Mutating an antibody Fv against a DUF4160 domain-containing protein

Target, a DUF4160 domain-containing protein from Alphaproteobacteria: MMTTVTQIGKIKISVYADDHNPPHFHVASPEAVAIVRIRDVVVIGGDEAHAHVKVAIEWAKRHRERIALVWIEMNG

Starting Fv, numbered sequentially along each chain: VH: EVQLLQSGAELVRPGALVKLSCKASGFSITDILLHWVKQRPEQGLEWFGWISALLDLIIYDPKFQGKASITADTSSNTAYLQLSSLTSEDTAVYYCAGELFGKFKIEYWGQGTSVTVSS VL: DVLMTQTPLSLPVSLGDQASISCRSSQSLLSSFGINRLEWYLQKPGQSPKLLIYKASNRFSGVPDRFSGSGSGTDFTLKISRVEAEDLGVYYCFQGLHLPYTFGGGTKLEIK

The predicted pose of the binder on its target:
Amino acid sequence: MMTTVTQIGKIKISVYADDHNPPHFHVASPEAVAIVRIRDVVVIGGDEAHAHVKVAIEWAKRHRERIALVWIEMNG
Amino acid sequence: EVQLLQSGAELVRPGALVKLSCKASGFSITDILLHWVKQRPEQGLEWFGWISALLDLIIYDPKFQGKASITADTSSNTAYLQLSSLTSEDTAVYYCAGELFGKFKIEYWGQGTSVTVSS
Amino acid sequence: DVLMTQTPLSLPVSLGDQASISCRSSQSLLSSFGINRLEWYLQKPGQSPKLLIYKASNRFSGVPDRFSGSGSGTDFTLKISRVEAEDLGVYYCFQGLHLPYTFGGGTKLEIK
């Protein structure tokens, strides 16, 4: 089960309903994917250098609580 | 044995500050959503916040914003509740309670800490 | 805030009676994932609350099968098929869906 938290153009920020530590979200676009730790918005996998991932990280830093609450709703 | 053990009773003066502790044993504080619940004498239960140490996130009931400060220390496996600018309205038993992630139930309750604010 | 209204406020019973407690919420407690975020607790004098029912109808481990929960959305019921002395105390419903989370006002189950 997956929930899209937001979409910025073609860039999706999503949370999955699996209990994985550390809690993380997924960034996906046609050009790039990344896995990002929610606690500190640090890329833990994927293409950190890609522009789409950088855009997602900037948004996520401002909306970390929203992402975390979605994660808790699905995994908590 | 899995438990939440809370600090002892407090008798404090109005305007003072008190810091209560809630120590987890048998599990890591990072495994739970840790809730705080207030119960005034002869009254019902009132939820006022939770902390997730795992997500570094604290949520308060807006009515307790500025009154309560919730923190956690993973190295000591302990959550804390600080109450400031105490008045008689703060006289209550304060419970910490644990909800394991993925379980959707608050199954572990501390024994409660009595705070008495006397003039 | 979601208002949780319990009825009755006081429920005098004889041992062995069936008891029924109602909880109504001012907003639906059914999550987007189909889970009713409604819990029932019992608090005996001088004790911490103890979980009885979660997700509206799931009995917590160790809770006797004479306790049952039902309902969905805004209307929920806790039933005790045969009241025993250990069941006496104050029952609270609790919603864990809408922040801030809220308890009902309580129902005191006591001997006639």

All structures and binding effects described here came from computation, not measurement.

Variant 1. Heavy-chain p.Leu55Trp was predicted to be unfavorable for binding. In the starting design, this CDR-H2 leucine nestled against target Pro23, Ile38, Ala68, Trp71 and Ile72, while its backbone hydrogen-bonded to target Arg64. With tryptophan, no reliable binding pose emerged. The indole was probably too bulky for a hydrophobic site that leucine already filled. The starting design remained the running best.

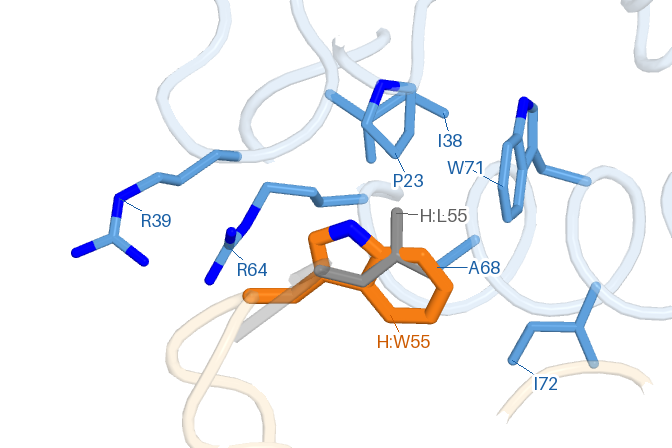
Heavy-chain p.Leu55Trp near target Pro23, Ile38, Ala68, Trp71 and Ile72, with the old side chain gray, the new one orange and target residues blue. Here and below, any dashes link polar atoms that lie close in one sampled model; only those that persist from model to model count as bonds in the text.

Variant 2. The predicted consequence of heavy-chain p.Phe101Val/p.Gly102Val was weakened binding. In CDR-H3, Phe101 had rested on target Trp71, and Gly102 had made backbone-to-backbone hydrogen bonds with target Asn75 and Gly76. The variant could not be placed with confidence and was dropped. Losing the aromatic ring or stiffening the backbone with a branched residue could each have hurt, but their effects were not separated.

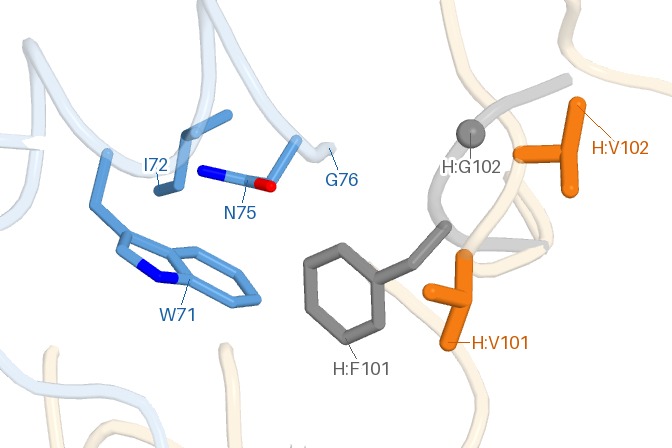
Heavy-chain p.Phe101Val/p.Gly102Val with target Trp71, Ile72, Asn75 and Gly76.

Variant 3. Heavy-chain p.Leu33Ile left predicted binding on par with the running best. Leucine at this CDR-H1 position touched target Ile72, and isoleucine did the same. Moving the branch point preserved size and hydrophobicity, which apparently sufficed for this contact. Leucine was retained.

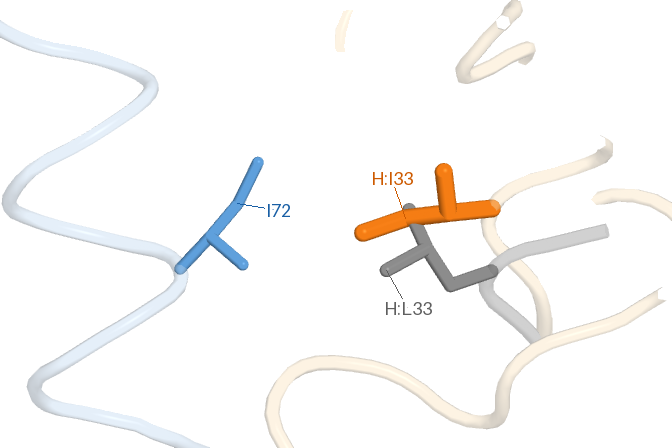
Heavy-chain p.Leu33Ile beside target Ile72.

Variant 4. Heavy-chain p.Leu33Met was computed to be neutral for binding. Methionine, unbranched and more flexible, took over the contact with target Ile72. The position seemed to accept medium-sized hydrophobic side chains without much regard for their shape. The running best was unchanged.

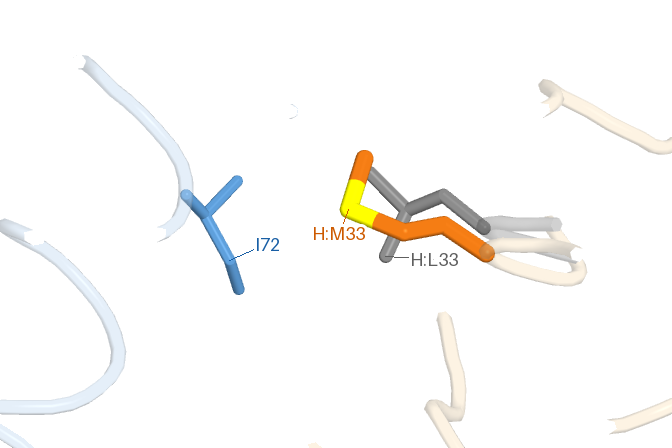
Heavy-chain p.Leu33Met beside target Ile72.

Variant 5. The modelled consequence of heavy-chain p.Gly102Asp was weaker binding. Glycine had held target Asn75 and Gly76 through its backbone, whereas aspartate gave no dependable pose. Glycine can approach closely and adopt backbone angles that other residues find costly, so adding a side chain may have disrupted that pairing. Glycine stayed.

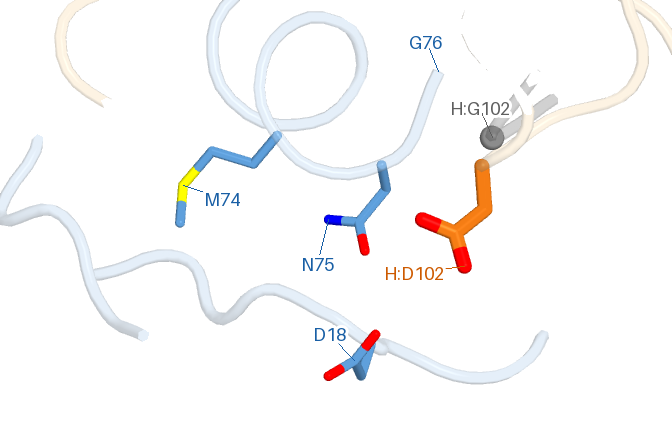
Heavy-chain p.Gly102Asp with target Asp18, Met74, Asn75 and Gly76.

Variant 6. With heavy-chain p.Phe104Ile, the binder was expected to hold about as tightly as the running best. Both the old and the new CDR-H3 side chain lay against target Gly76. In this version of the loop, the modest contact did not appear to need an aromatic ring. The mutation was not carried forward.

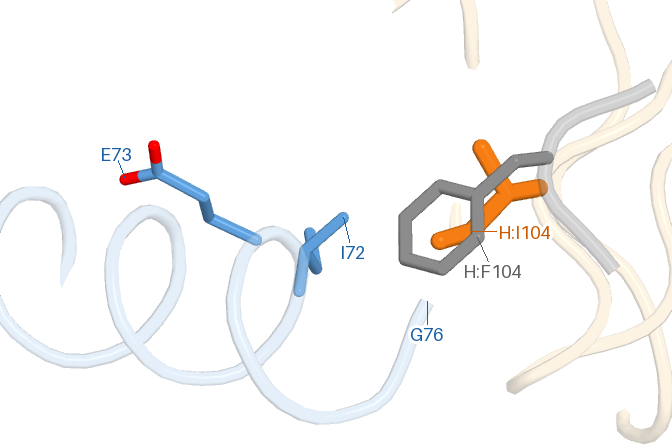
Heavy-chain p.Phe104Ile with target Ile72, Glu73 and Gly76.

Variant 7. Heavy-chain p.Gly102Leu/p.Phe104His was unfavorable for predicted binding. The pair replaced the glycine bonded to target Asn75 and Gly76 and the phenylalanine resting on target Gly76, and the resulting pose was too uncertain to interpret. The outcome fitted a need for glycine at heavy-chain position 102, although the more polar histidine might also have contributed. Neither mutation was kept.

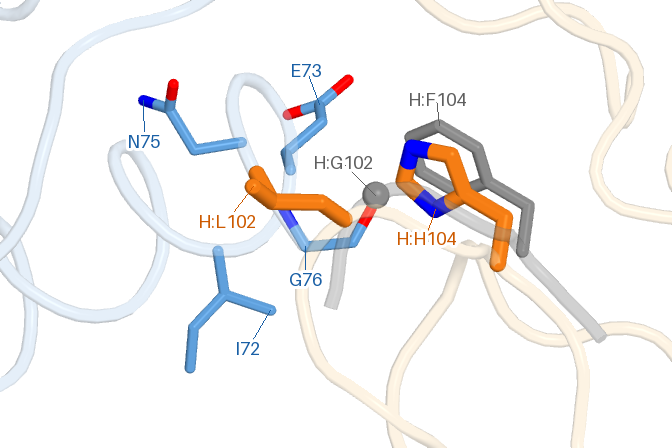
Heavy-chain p.Gly102Leu/p.Phe104His with target Ile72, Glu73, Asn75 and Gly76.

Variant 8. The consequence of heavy-chain p.Gly102Glu was a predicted weakening of binding. Again, no trustworthy pose replaced the backbone pairing with target Asn75 and Gly76. Nearby target Asp18 and Asp19 might have repelled an acid. However, the variants with valine or leucine here had also fared worse, albeit alongside other mutations, so the simplest shared explanation was that any side chain interfered. Glycine was retained.

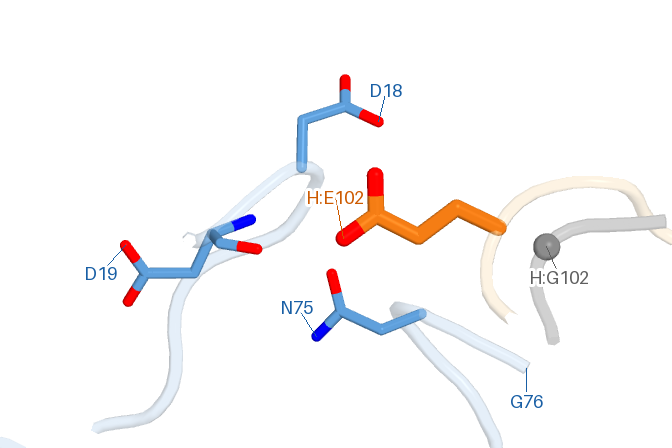
Heavy-chain p.Gly102Glu with target Asp18, Asp19, Asn75 and Gly76.

Variant 9. Heavy-chain p.Leu57Ser made the binder likely looser than the running best in the prediction. This CDR-H2 leucine had leaned on Glu65 in the target's helix, and with serine the complex could not be modelled reliably. Even glutamate offers a nonpolar stem for packing, and serine was presumably too short and polar to cover it. The starting design still stood.

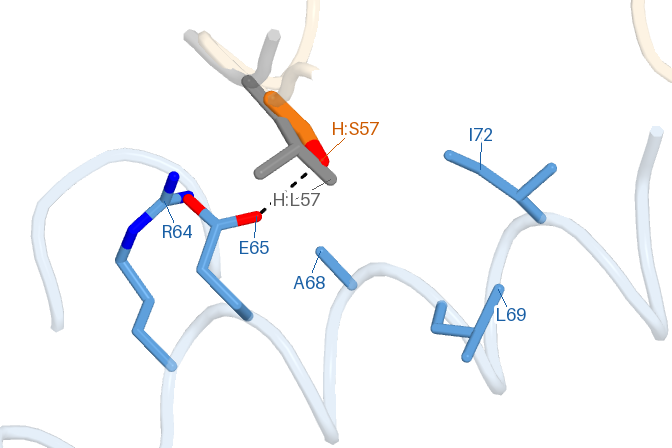
Heavy-chain p.Leu57Ser with target Arg64, Glu65, Ala68, Leu69 and Ile72.

Variant 10. Heavy-chain p.Lys103Gly was predicted to be strongly favorable for binding. Lysine only grazed target Gly76, as did glycine, so the new contacts arose elsewhere. Heavy-chain Phe104 gained packing on target Met74 and a backbone-to-backbone hydrogen bond with target Gly76, while light-chain Phe33 reached target Thr3. The added glycine plausibly let CDR-H3 settle more closely around the end of the target chain. This variant became the running best.

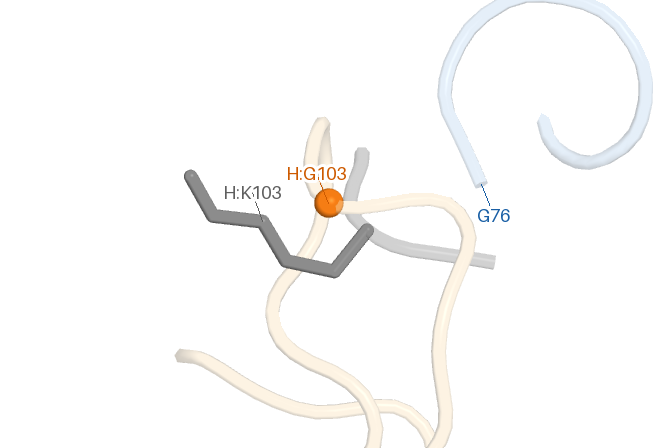
Heavy-chain p.Lys103Gly beside target Gly76.

Variant 11. The computed consequence of heavy-chain p.Glu99Gln was greatly strengthened binding. Glutamate in CDR-H3 had hardly met target Gly76, but glutamine hydrogen-bonded to its backbone. Heavy-chain Gly102 also recovered its backbone bond to that residue. Glutamine is similar in size to glutamate, but it is uncharged and can donate a hydrogen bond. That probably suited Gly76, which ended the modelled chain and would therefore present a negative carboxylate. The mutation joined p.Lys103Gly in the new running best.

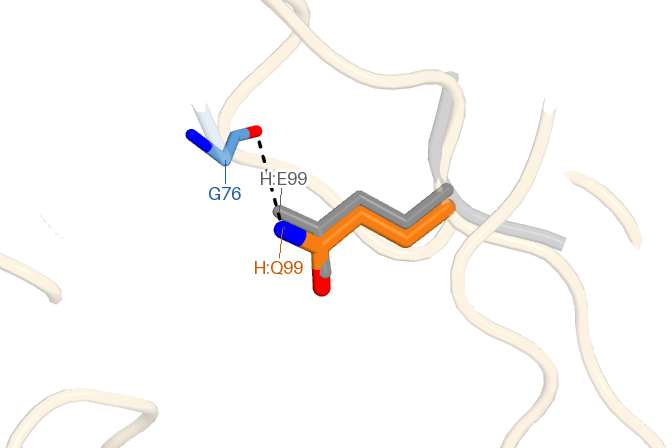
Heavy-chain p.Glu99Gln beside target Gly76.

Variant 12. Heavy-chain p.Phe104Val with light-chain p.Ser32Gly was expected to bind far more loosely than the running best. Valine kept the backbone bond to target Gly76 but lost phenylalanine's packing on target Met74, Asn75 and Gly76. In CDR-L1, serine's marginal contact with target Glu73 disappeared. Light-chain Phe33, Leu97 and Leu99 also let go of target Thr3, Glu73 and Leu69, respectively. The spread of these losses suggested that the light chain had shifted, though neither mutation could be singled out. Both were discarded.

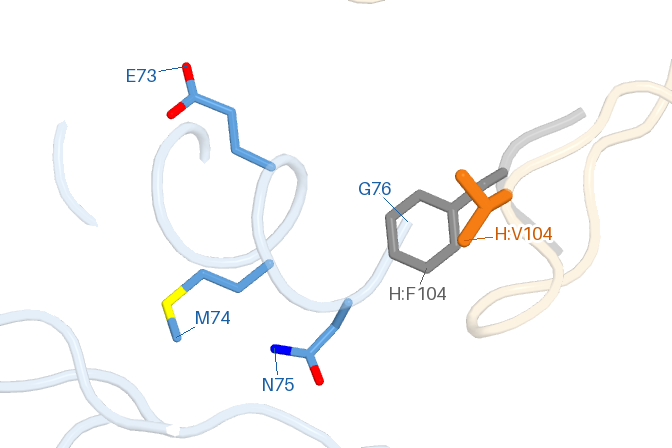
Heavy-chain p.Phe104Val with target Glu73, Met74, Asn75 and Gly76.

Variant 13. Light-chain p.Phe33Asn was neutral for predicted binding. The CDR-L1 phenylalanine had covered target Met1, Thr3, Glu73 and Met74. Asparagine kept only the methionine contacts but added a hydrogen bond to the backbone of target Met74, and light-chain Ser32 gained a backbone hydrogen bond to target Glu73. The polar gains appeared to offset the lost packing. Phenylalanine remained in the running best.

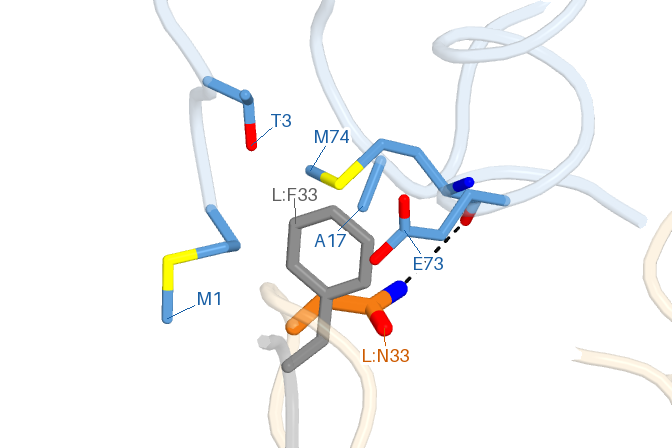
Light-chain p.Phe33Asn with target Met1, Thr3, Ala17, Glu73 and Met74.

Variant 14. The predicted consequence of heavy-chain p.Leu55Lys/p.Phe104Ile was severely weakened binding. Leu55 had occupied the hydrophobic site by target Trp71, and Phe104 had lain along target Met74, Asn75 and Gly76. No credible pose was found for the pair. Burying lysine's charge near target arginines was a plausible cause. Yet the earlier tolerance of p.Phe104Ile predated Phe104's broader contacts, so isoleucine could not be cleared. Neither was adopted.

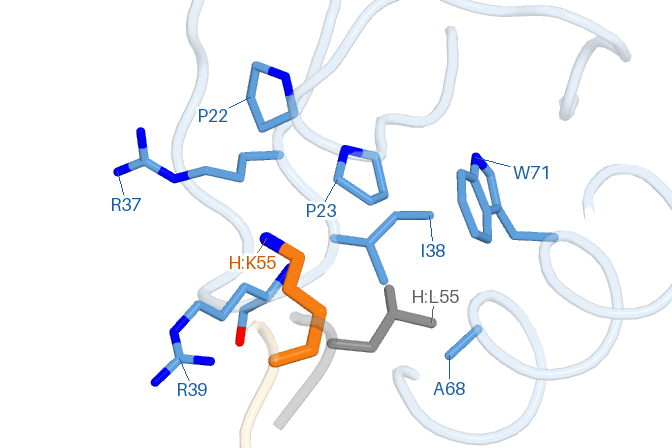
Heavy-chain p.Leu55Lys, with the variant laid onto the earlier design's pose, near target Pro23, Arg37, Ile38, Arg39, Ala68 and Trp71.

Variant 15. Heavy-chain p.Leu55His was modelled as binding more loosely than the running best. Histidine preserved the backbone bond to target Arg64 and the packing on target Pro23, Ala68, Trp71 and Ile72, but it lost target Ile38. A flat, polar ring seemed a poorer filling than leucine. Together with tryptophan and lysine, it pointed to a site selective for both shape and hydrophobicity. Leucine stayed.

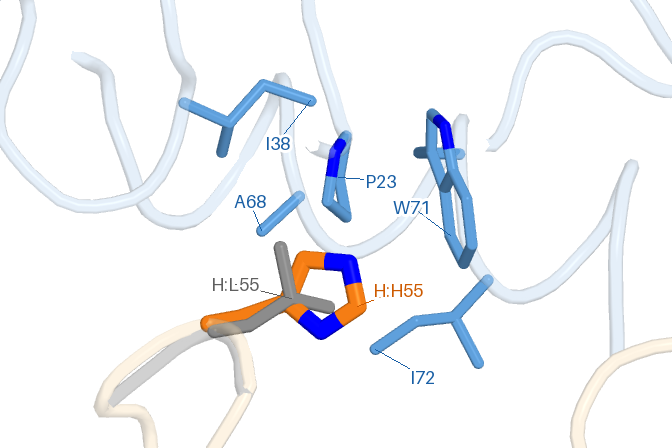
Heavy-chain p.Leu55His with target Pro23, Ile38, Ala68, Trp71 and Ile72.

Variant 16. Heavy-chain p.Phe101Tyr with light-chain p.Ser32Arg was predicted to be favorable for binding. Tyrosine kept the aromatic contact with target Trp71 and extended it to target Ile72. Where serine had only brushed target Glu73, the long, positively charged arginine packed against it and formed a salt bridge. Both changes made chemical sense, but neither was tested alone, so the gain belonged to the pair. Both entered the running best.

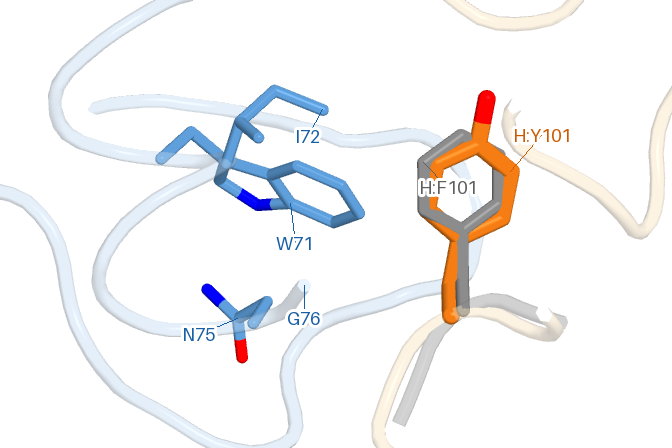
Heavy-chain p.Phe101Tyr with target Trp71, Ile72, Asn75 and Gly76.

Variant 17. The expected consequence of heavy-chain p.Leu33Phe was much weaker binding. Phenylalanine still touched target Ile72, and light-chain Ser31 gained a contact with target Glu73. However, heavy-chain Trp50 and Ile59 lost target Leu69, and heavy-chain Leu55 lost target Ala68. Since isoleucine and methionine had been tolerated earlier, the larger, rigid ring probably wedged CDR-H2 away from the helix. The mutation was rejected.

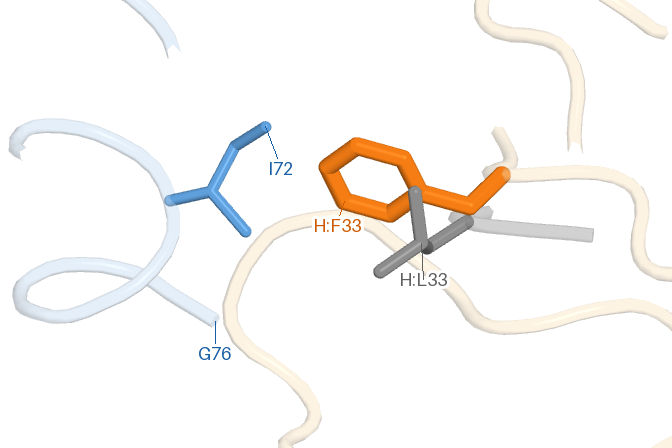
Heavy-chain p.Leu33Phe with target Ile72 and Gly76.

The best design overall was variant 16, carrying heavy-chain p.Glu99Gln/p.Phe101Tyr/p.Lys103Gly and light-chain p.Ser32Arg. It had a confidently modelled interface and was predicted to bind far better than the starting design.

Final sequence: VH: EVQLLQSGAELVRPGALVKLSCKASGFSITDILLHWVKQRPEQGLEWFGWISALLDLIIYDPKFQGKASITADTSSNTAYLQLSSLTSEDTAVYYCAGQLYGGFKIEYWGQGTSVTVSS VL: DVLMTQTPLSLPVSLGDQASISCRSSQSLLSRFGINRLEWYLQKPGQSPKLLIYKASNRFSGVPDRFSGSGSGTDFTLKISRVEAEDLGVYYCFQGLHLPYTFGGGTKLEIK

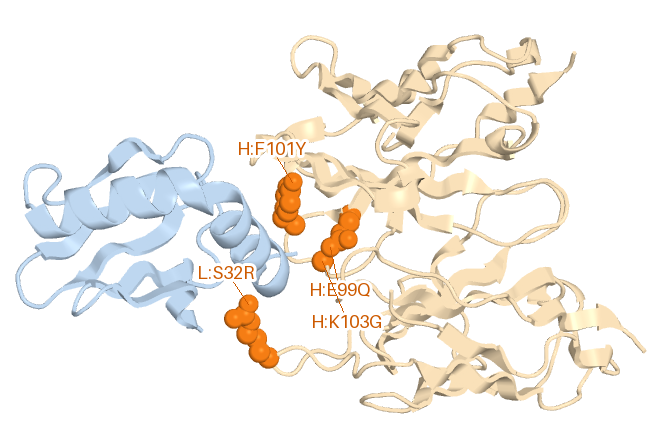
The whole final complex, with the target pale blue, the binder pale orange and side chains that differ from the start as orange spheres.

Along the target's last helix, the predictions favored well-fitted hydrophobic packing. They preferred leucine at heavy-chain position 55, in the site bounded by target Pro23, Ile38, Ala68, Trp71 and Ile72, and leucine over serine at heavy-chain position 57. Heavy-chain position 33 suited a medium-sized nonpolar residue against target Ile72. Heavy-chain Trp50 and Ile59 and light-chain Leu99 covered target Leu69, although they were never varied.

Around the target's C-terminus, the predictions favored a flexible CDR-H3 able to hydrogen-bond to the backbone, with glycines at heavy-chain positions 102 and 103 and a neutral donor, glutamine, at 99. The best design also kept heavy-chain Phe104 along target Met74 to Gly76, and combined an aromatic at heavy-chain position 101 on target Trp71 with light-chain Arg32 opposite target Glu73. Light-chain position 33 accepted either aromatic packing or a hydrogen-bonding amide.

The predictions argued against bulky or polar replacements at heavy-chain position 55, a large ring at 33, a small polar residue at 57, an acid at 99 and any of the tested side chains at 102, as well as against trimming heavy-chain Phe104 and light-chain Ser32 together.